Student: The target is the copper chaperone CopZ from Bacillota.

Target sequence: MAEVTLQVEGMSCNHCKMSVERALKNLDGVTAATVDLGARTAHVTYDSSRVDIEAMKKAISDAGYEVK

Starting minibinder: SDVEEVKDPDELHKKAKKIVESKDKDKMSAFAEKNEKNLPPRVVNALVMYGEVPPDELAKFVKKNIKKADDKAAEVLKALLKIVES

A model of the two together, with the target as the first chain:
């Protein structure tokens, strides 16, 4: 299992946090996703053989947010 | 009138727009959940946010996402913006 912390812009509320966590958890290979609204980060635990960081960025972008 | 799964992309976005124009948050969230697999995630999130977050917060989200959305999704988002800013 690998871990990454992504900087996510546009998250302003608890619903935004839940939406980003849901978008990441829906990816095949993501086992955990935790957003910290104060830090504007998403901490992701994932199987690097099943999902890559570009897929995570796309999922967040498609949900309406932006990874820096 | 009934919240249902809509498989035709054109009808899906037309129905979403009508649901938005009804200003009924329960219909919006039910429609988004029923059609989650066929709606763009940014549209799903916007529909669920109606009535759950302050209007200015939804307006900010929608304004940013209209520019990223395809034409059909943008139509739904513009309808949302109209009702939260009116």
């Amino acid at each position: 299992m690998a871990e990454v912390t992504l900087q996510v812009e546009g998250m302003s509320c608890n619903h935004c946090k839940m939406s980003v966590e849901r978008a990441l958890k829906n990816l095949d290979g993501v086992t955990a996703a935790t957003v910290d609204l104060g830090a504007r980060t998403a901490h992701v635990t994932y199987d690097s053989s099943r999902v890559d960081i570009e897929a995570m960025k796309k999922a967040i972008s498609d949900a309406g947010y932006e990874v820096k | 009138s009934d919240v249902e799964e809509v498989k035709d992309p054109d009808e899906l976005h037309k129905k979403a727009k009508k649901i938005v124009e009804s200003k009924d948050k329960d219909k919006m969230s039910a429609f988004a959940e029923k059609n989650e697999k066929n709606l763009p995630p940014r549209v799903v999130n916007a529909l669920v946010m109606y009535g759950e977050v302050p209007p200015d917060e939804l307006a900010k989200f929608v304004k940013k996402n209209i520019k990223k959305a395809d034409d059909k999704a943008a139509e739904v988002l513009k309808a949302l913006l109209k009702i939260v800013e009116s």

Tutor: Every structure and binding outcome here is predicted by computation rather than measured.

Student: What consequence does the binder swap F61Y have for binding?

Tutor: Predicted binding becomes weaker. The binder's Phe61, in helix 4, rests against target Gly64 and Tyr65. With tyrosine, no reliable pose emerges, perhaps because the added hydroxyl is hard to accommodate there. The starting design remains the incumbent, our best so far.

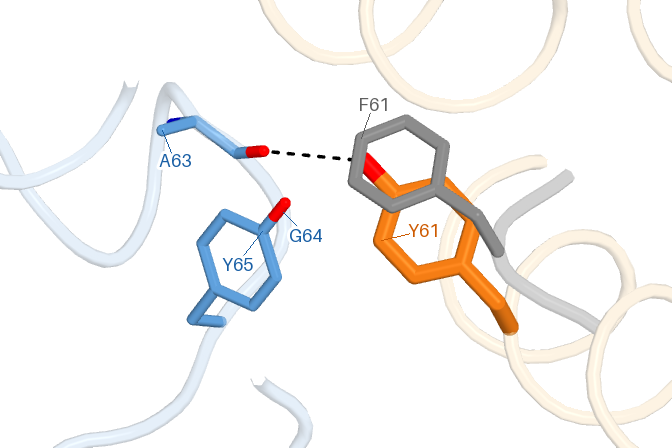
F61Y, with the old side chain gray, the new one orange, and target Ala63, Gly64 and Tyr65 blue. Here and below, any dashes link polar atoms that lie close in one sampled model; the text goes by what most predictions agree on, which may be fewer bonds.

Student: Does V53S leave binding intact?

Tutor: Yes, and it greatly improves it in the prediction. In a binder loop, Val53 only grazes target Cys13 and His15, whereas serine hydrogen-bonds to target Ser12. Binder Glu57 loses its own hydrogen bond to that residue, but binder Glu52 now packs against target Cys13 and hydrogen-bonds to the backbone of target His15. The smaller side chain may let this stretch settle closer. This mutant becomes the incumbent.

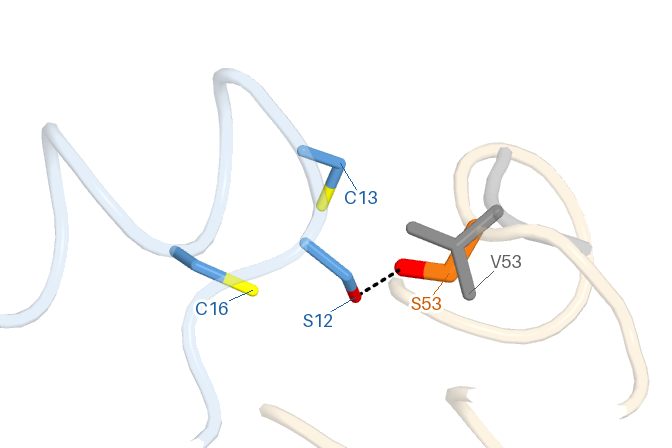
V53S, with the old binder laid onto the new pose, beside target Ser12, Cys13 and Cys16.

Student: What is the expected outcome of E52R/F61T relative to the incumbent?

Tutor: Binding is likely much impaired, and the mutant has no dependable pose. Arginine reverses the charge of binder Glu52, which meets target Cys13 and His15, while threonine removes the ring lying on target Gly64 and Tyr65. Either could be responsible, and neither is kept.

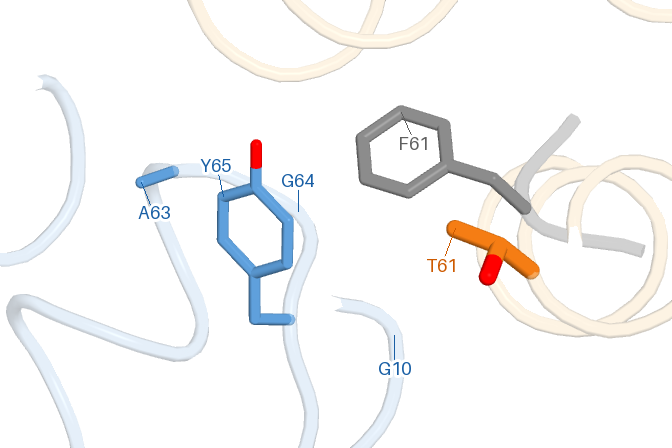
F61T beside target Gly10, Ala63, Gly64 and Tyr65.

Student: How does V62L affect the thermodynamic favorability of binding?

Tutor: It is predicted to go down, so valine stays. Neither side chain makes steady target contact from this spot in binder helix 4, yet binder Glu52 loses its hydrogen bond to the target's His15 backbone. The larger leucine may shift the binder's internal packing.

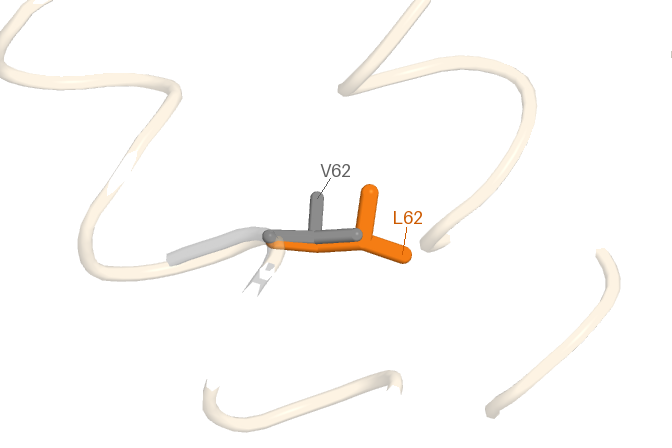
V62L, with no target residue close enough to draw.

Student: Is the S29A/I83V mutant a poorer binder than the incumbent?

Tutor: No, it is predicted to be better, and both swaps are carried forward. Binder positions 29, in helix 2, and 83, in helix 5, have no steady target contact before or after, so contacts don't explain the gain. Alanine generally favors helices, but neither swap can be credited alone.

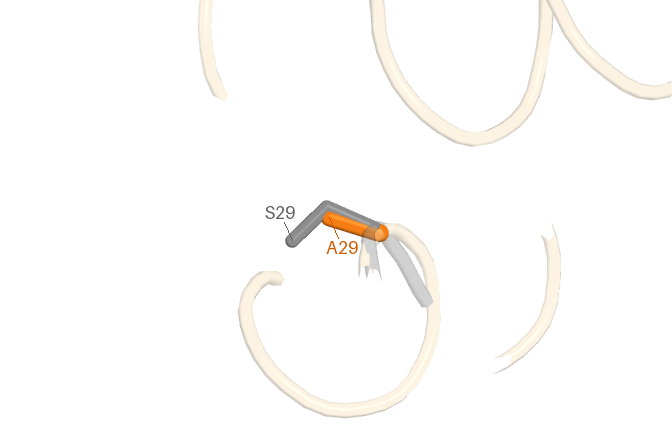
S29A, with no target residue near enough to show.

Student: Does N45H/F61I strengthen binding?

Tutor: No, predicted binding gets far weaker, and the incumbent stands. Its Asn45, in helix 3, hydrogen-bonds to target His15, Ser19 and the Ala63 backbone. The mutant cannot be placed with confidence. Histidine may be too bulky for that network, and branched isoleucine may fit target Gly64 and Tyr65 less well than a flat ring.

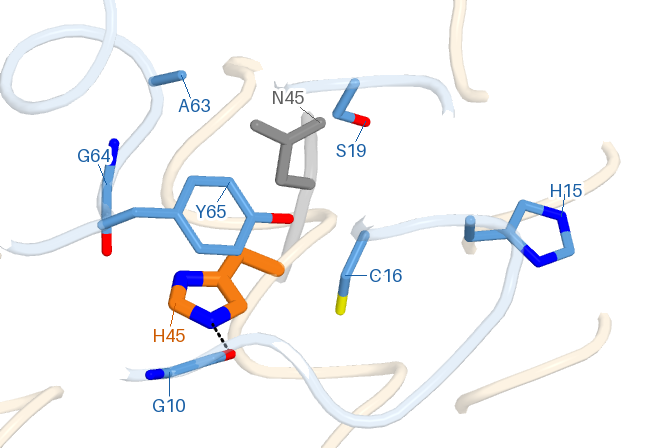
N45H among target residues including His15, Ser19 and Ala63.

Student: What does K34A do to binding?

Tutor: Computed binding becomes much weaker, so lysine stays. Neither residue has a lasting target contact from this position in binder helix 2, which leaves the loss unexplained by the interface. Lysine might support the binder's fold or charge balance.

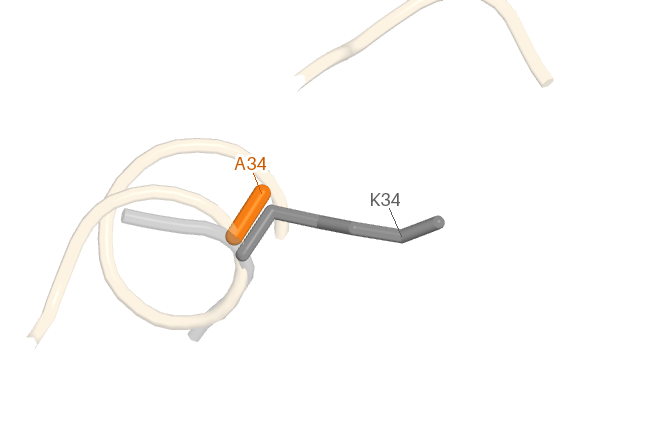
K34A, with no target residue within drawing distance.

Student: Is binding left intact by E36D/F61Y?

Tutor: No, it is predicted to be severely impaired, and both swaps are dropped. Binder Glu36, in helix 2, forms a salt bridge with target Arg22, which the shorter aspartate scarcely reaches. Binder Tyr61 retains the ring's packing and adds a hydrogen bond to the target's Ala63 backbone. Elsewhere, binder Asn45 gains packing against target His15, while binder Arg42 loses its backbone hydrogen bond with target Asp62. The broken salt bridge plausibly matters, but F61Y is also unfavorable alone in the starting design.

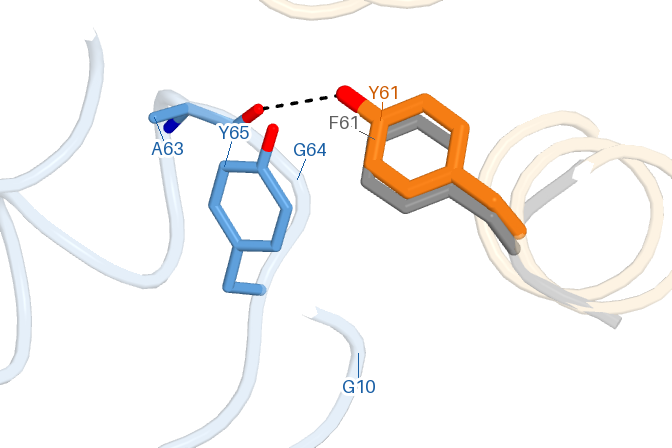
F61Y beside target Gly10, Ala63, Gly64 and Tyr65.

Student: What should we expect of H13F/P41L against the incumbent?

Tutor: Binding is likely improved, and this becomes the new incumbent. In binder helix 3, Pro41 only brushes target Asp62 and Ala63, whereas leucine packs against that alanine. Binder Asn45 also gains packing on target His15. Leucine's nonpolar reach suits a methyl group, though binder Phe13 in helix 1 may contribute too, even if, like the histidine it replaces, it has no steady target contact.

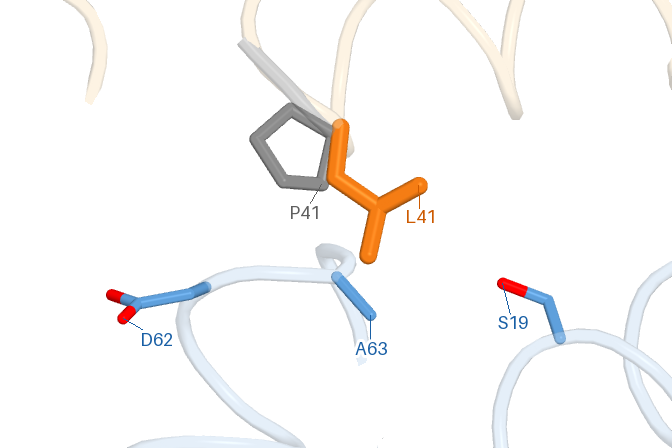
P41L beside target Ser19, Asp62 and Ala63.

Student: How is the favorability of binding affected by R42N/F61D?

Tutor: It drops sharply in the prediction, so the incumbent holds. Binder Arg42, in helix 3, hydrogen-bonds to the backbone of target Ser61, and meets target Asp62 through packing and a backbone-to-backbone hydrogen bond. The mutant has no trustworthy pose. Asparagine may be too short, and aspartate puts a charge where a nonpolar ring lay, but their effects can't be separated.

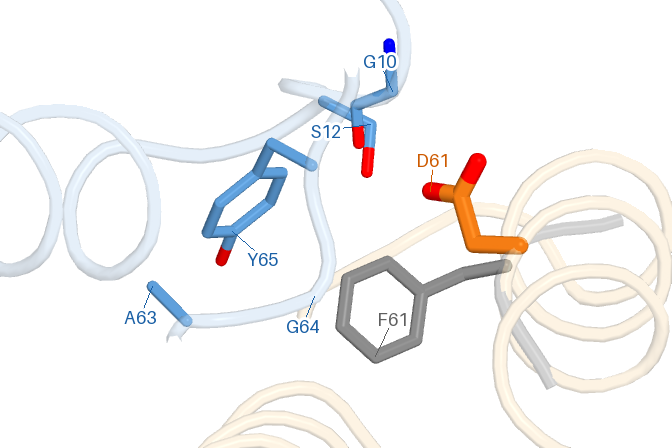
F61D, with the mutant laid onto the earlier design's pose, near target residues including Ala63, Gly64 and Tyr65.

Student: Is the N45D mutant a poorer binder than the incumbent?

Tutor: Yes, it is predicted to be far poorer, with no convincing pose, and is discarded. Aspartate has nearly asparagine's shape, but it is charged and lacks the amide that can donate a hydrogen bond to the target's Ala63 backbone. That suggests the site by target His15 and Ser19 needs the right hydrogen-bonding chemistry as well as the right size.

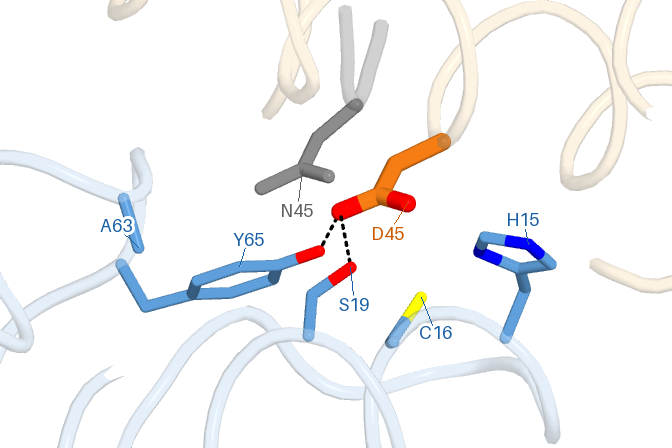
N45D amid target His15, Cys16, Ser19, Ala63 and Tyr65.

Student: Does L41V/N65A make binding stronger?

Tutor: No, modelled binding gets weaker, and neither swap is kept. Binder Val41 still packs against target Ala63. In binder helix 4, however, Asn65 lies against target Gly64 and hydrogen-bonds to its backbone, and alanine does neither. Binder Arg42 gains a salt bridge with target Asp62 and packing on target Gly64, but loses its backbone bond to that aspartate. The missing amide is a plausible cause, though valine may share the blame.

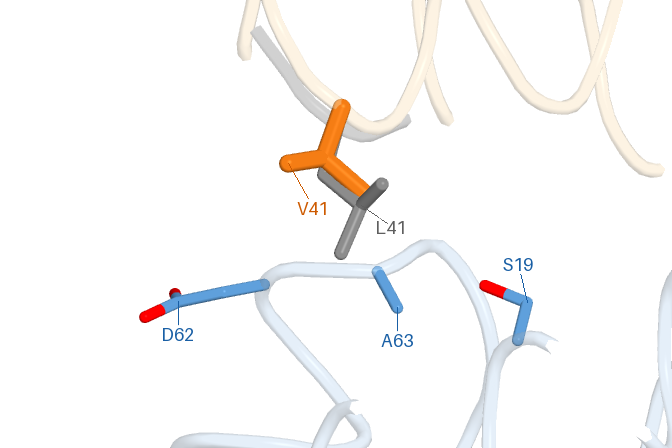
L41V beside target Ser19, Asp62 and Ala63.

Student: What consequence does E57Q have?

Tutor: Essentially none; predicted binding is about the same, and the incumbent stays. Glutamate and glutamine both rest against target Ser12 from binder helix 4, so the charge appears dispensable.

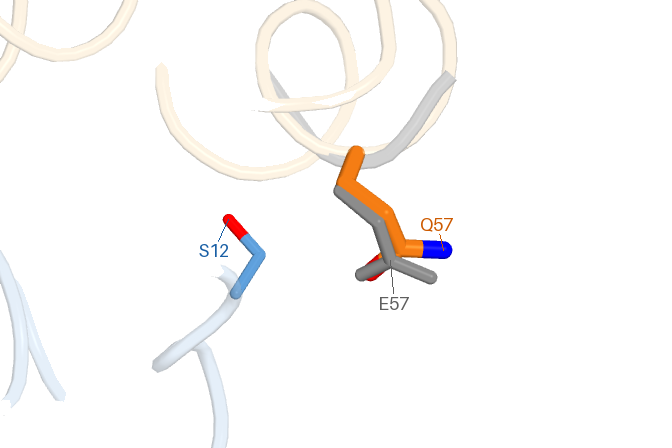
E57Q beside target Ser12.

Student: Does N45L/F61L leave binding intact?

Tutor: No, it badly impairs predicted binding, leaving no reliable pose, and is set aside. Leucine at binder position 45 cannot make asparagine's side-chain hydrogen bonds. At position 61 it stays nonpolar but offers no flat face to target Gly64 and Tyr65. Both losses may count.

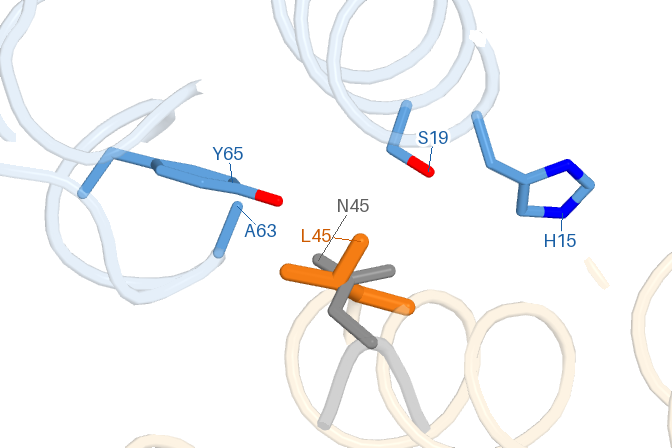
N45L amid target His15, Ser19, Ala63 and Tyr65.

Student: What is the expected outcome of V48I/S53A?

Tutor: Binding is likely comparable to that of the incumbent, which is retained. In binder helix 3, Ile48 packs against target His15 as valine does. Binder Ala53 gives up the hydrogen bond to target Ser12 and rests on target Cys13, while binder Arg42 loses its packing on target Asp62. Serine's earlier advantage may therefore owe more to small size than to its hydroxyl.

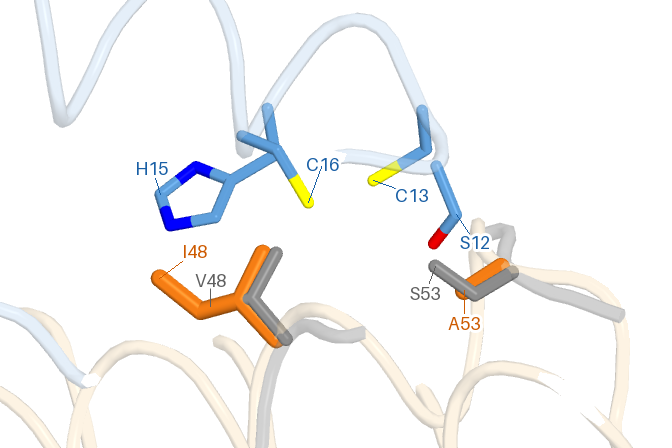
S53A and V48I beside target Ser12, Cys13, His15 and Cys16.

Student: How does R42K/S53A affect the favorability of binding?

Tutor: It is predicted to be about unaffected, so the incumbent remains. Binder Lys42 keeps the backbone bond and packing with target Asp62, loses the hydrogen bond to target Ser61, and adds packing on target Gly64. Binder Ala53 again trades target Ser12 for Cys13. Another long, positive side chain seems acceptable at position 42, at least in this pairing.

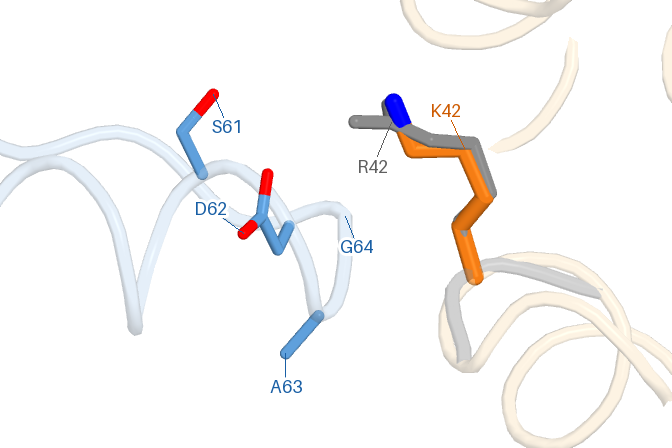
R42K beside target Ser61, Asp62, Ala63 and Gly64.

Student: Is the S53M/N65Y mutant a poorer binder than the incumbent?

Tutor: Yes, a much poorer one by prediction, with no pose to rely on. Both swaps put bulky side chains where small polar ones hydrogen-bond to the target, at its Ser12 and its Gly64 backbone. Crowding at either site could explain the loss.

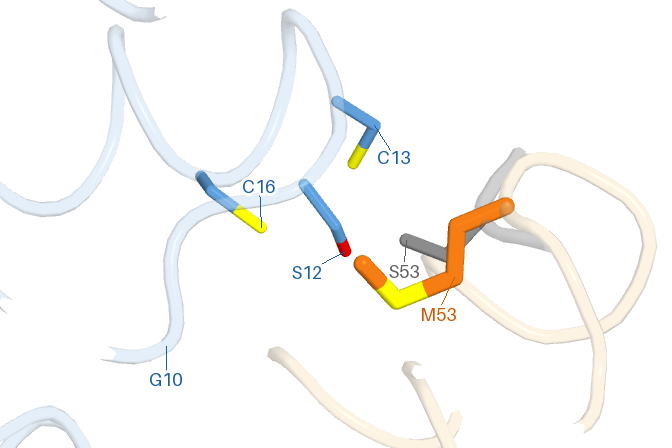
S53M, with the mutant laid onto the earlier design's pose, beside target Gly10, Ser12, Cys13 and Cys16.

Student: Which design is best overall?

Tutor: The one carrying H13F/S29A/P41L/V53S/I83V. It is predicted to bind far better than the start, with a confidently modelled interface.

Final sequence: SDVEEVKDPDELFKKAKKIVESKDKDKMAAFAEKNEKNLPLRVVNALVMYGESPPDELAKFVKKNIKKADDKAAEVLKALLKVVES

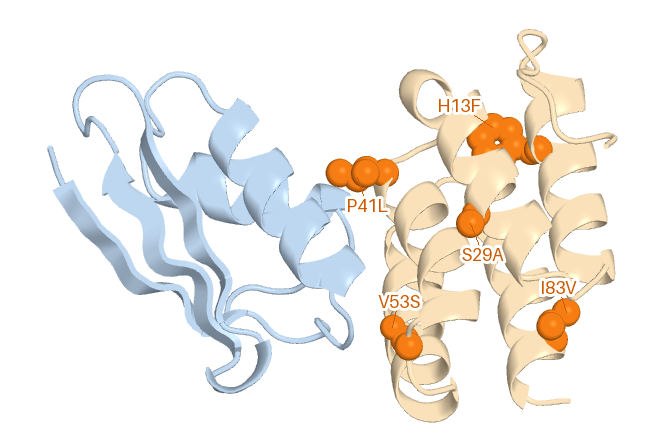
The final complex, with the target pale blue, the binder pale orange and side chains that differ from the start as orange spheres.

Student: So what does this target want from a binder?

Tutor: The predictions favor an interface carried by binder helices 3 and 4 and the loop between them. Single swaps support a neutral amide at position 45, bonding to target His15, Ser19 and Ala63; phenylalanine over tyrosine at 61, against target Gly64 and Tyr65; and a small residue at 53, by target Ser12 and Cys13.

Paired swaps suggest, less firmly, glutamate at binder position 36 for target Arg22, leucine at 41 for target Ala63, arginine or lysine at 42 for target Asp62, valine or isoleucine at 48 for target His15, glutamate at 52 for target Cys13 and His15, and asparagine at 65 for target Gly64. Binder Met49 packs against target Cys16, and binder Lys64 forms a salt bridge with target Glu66, though neither is varied. Binder position 57 accepts glutamate or glutamine.

The predictions disfavor a negative charge at binder position 45 and, more tentatively, losing the ring at 61 or adding bulk at 53 and 65. They also favor keeping binder Lys34 and Val62, even though neither steadily touches the target.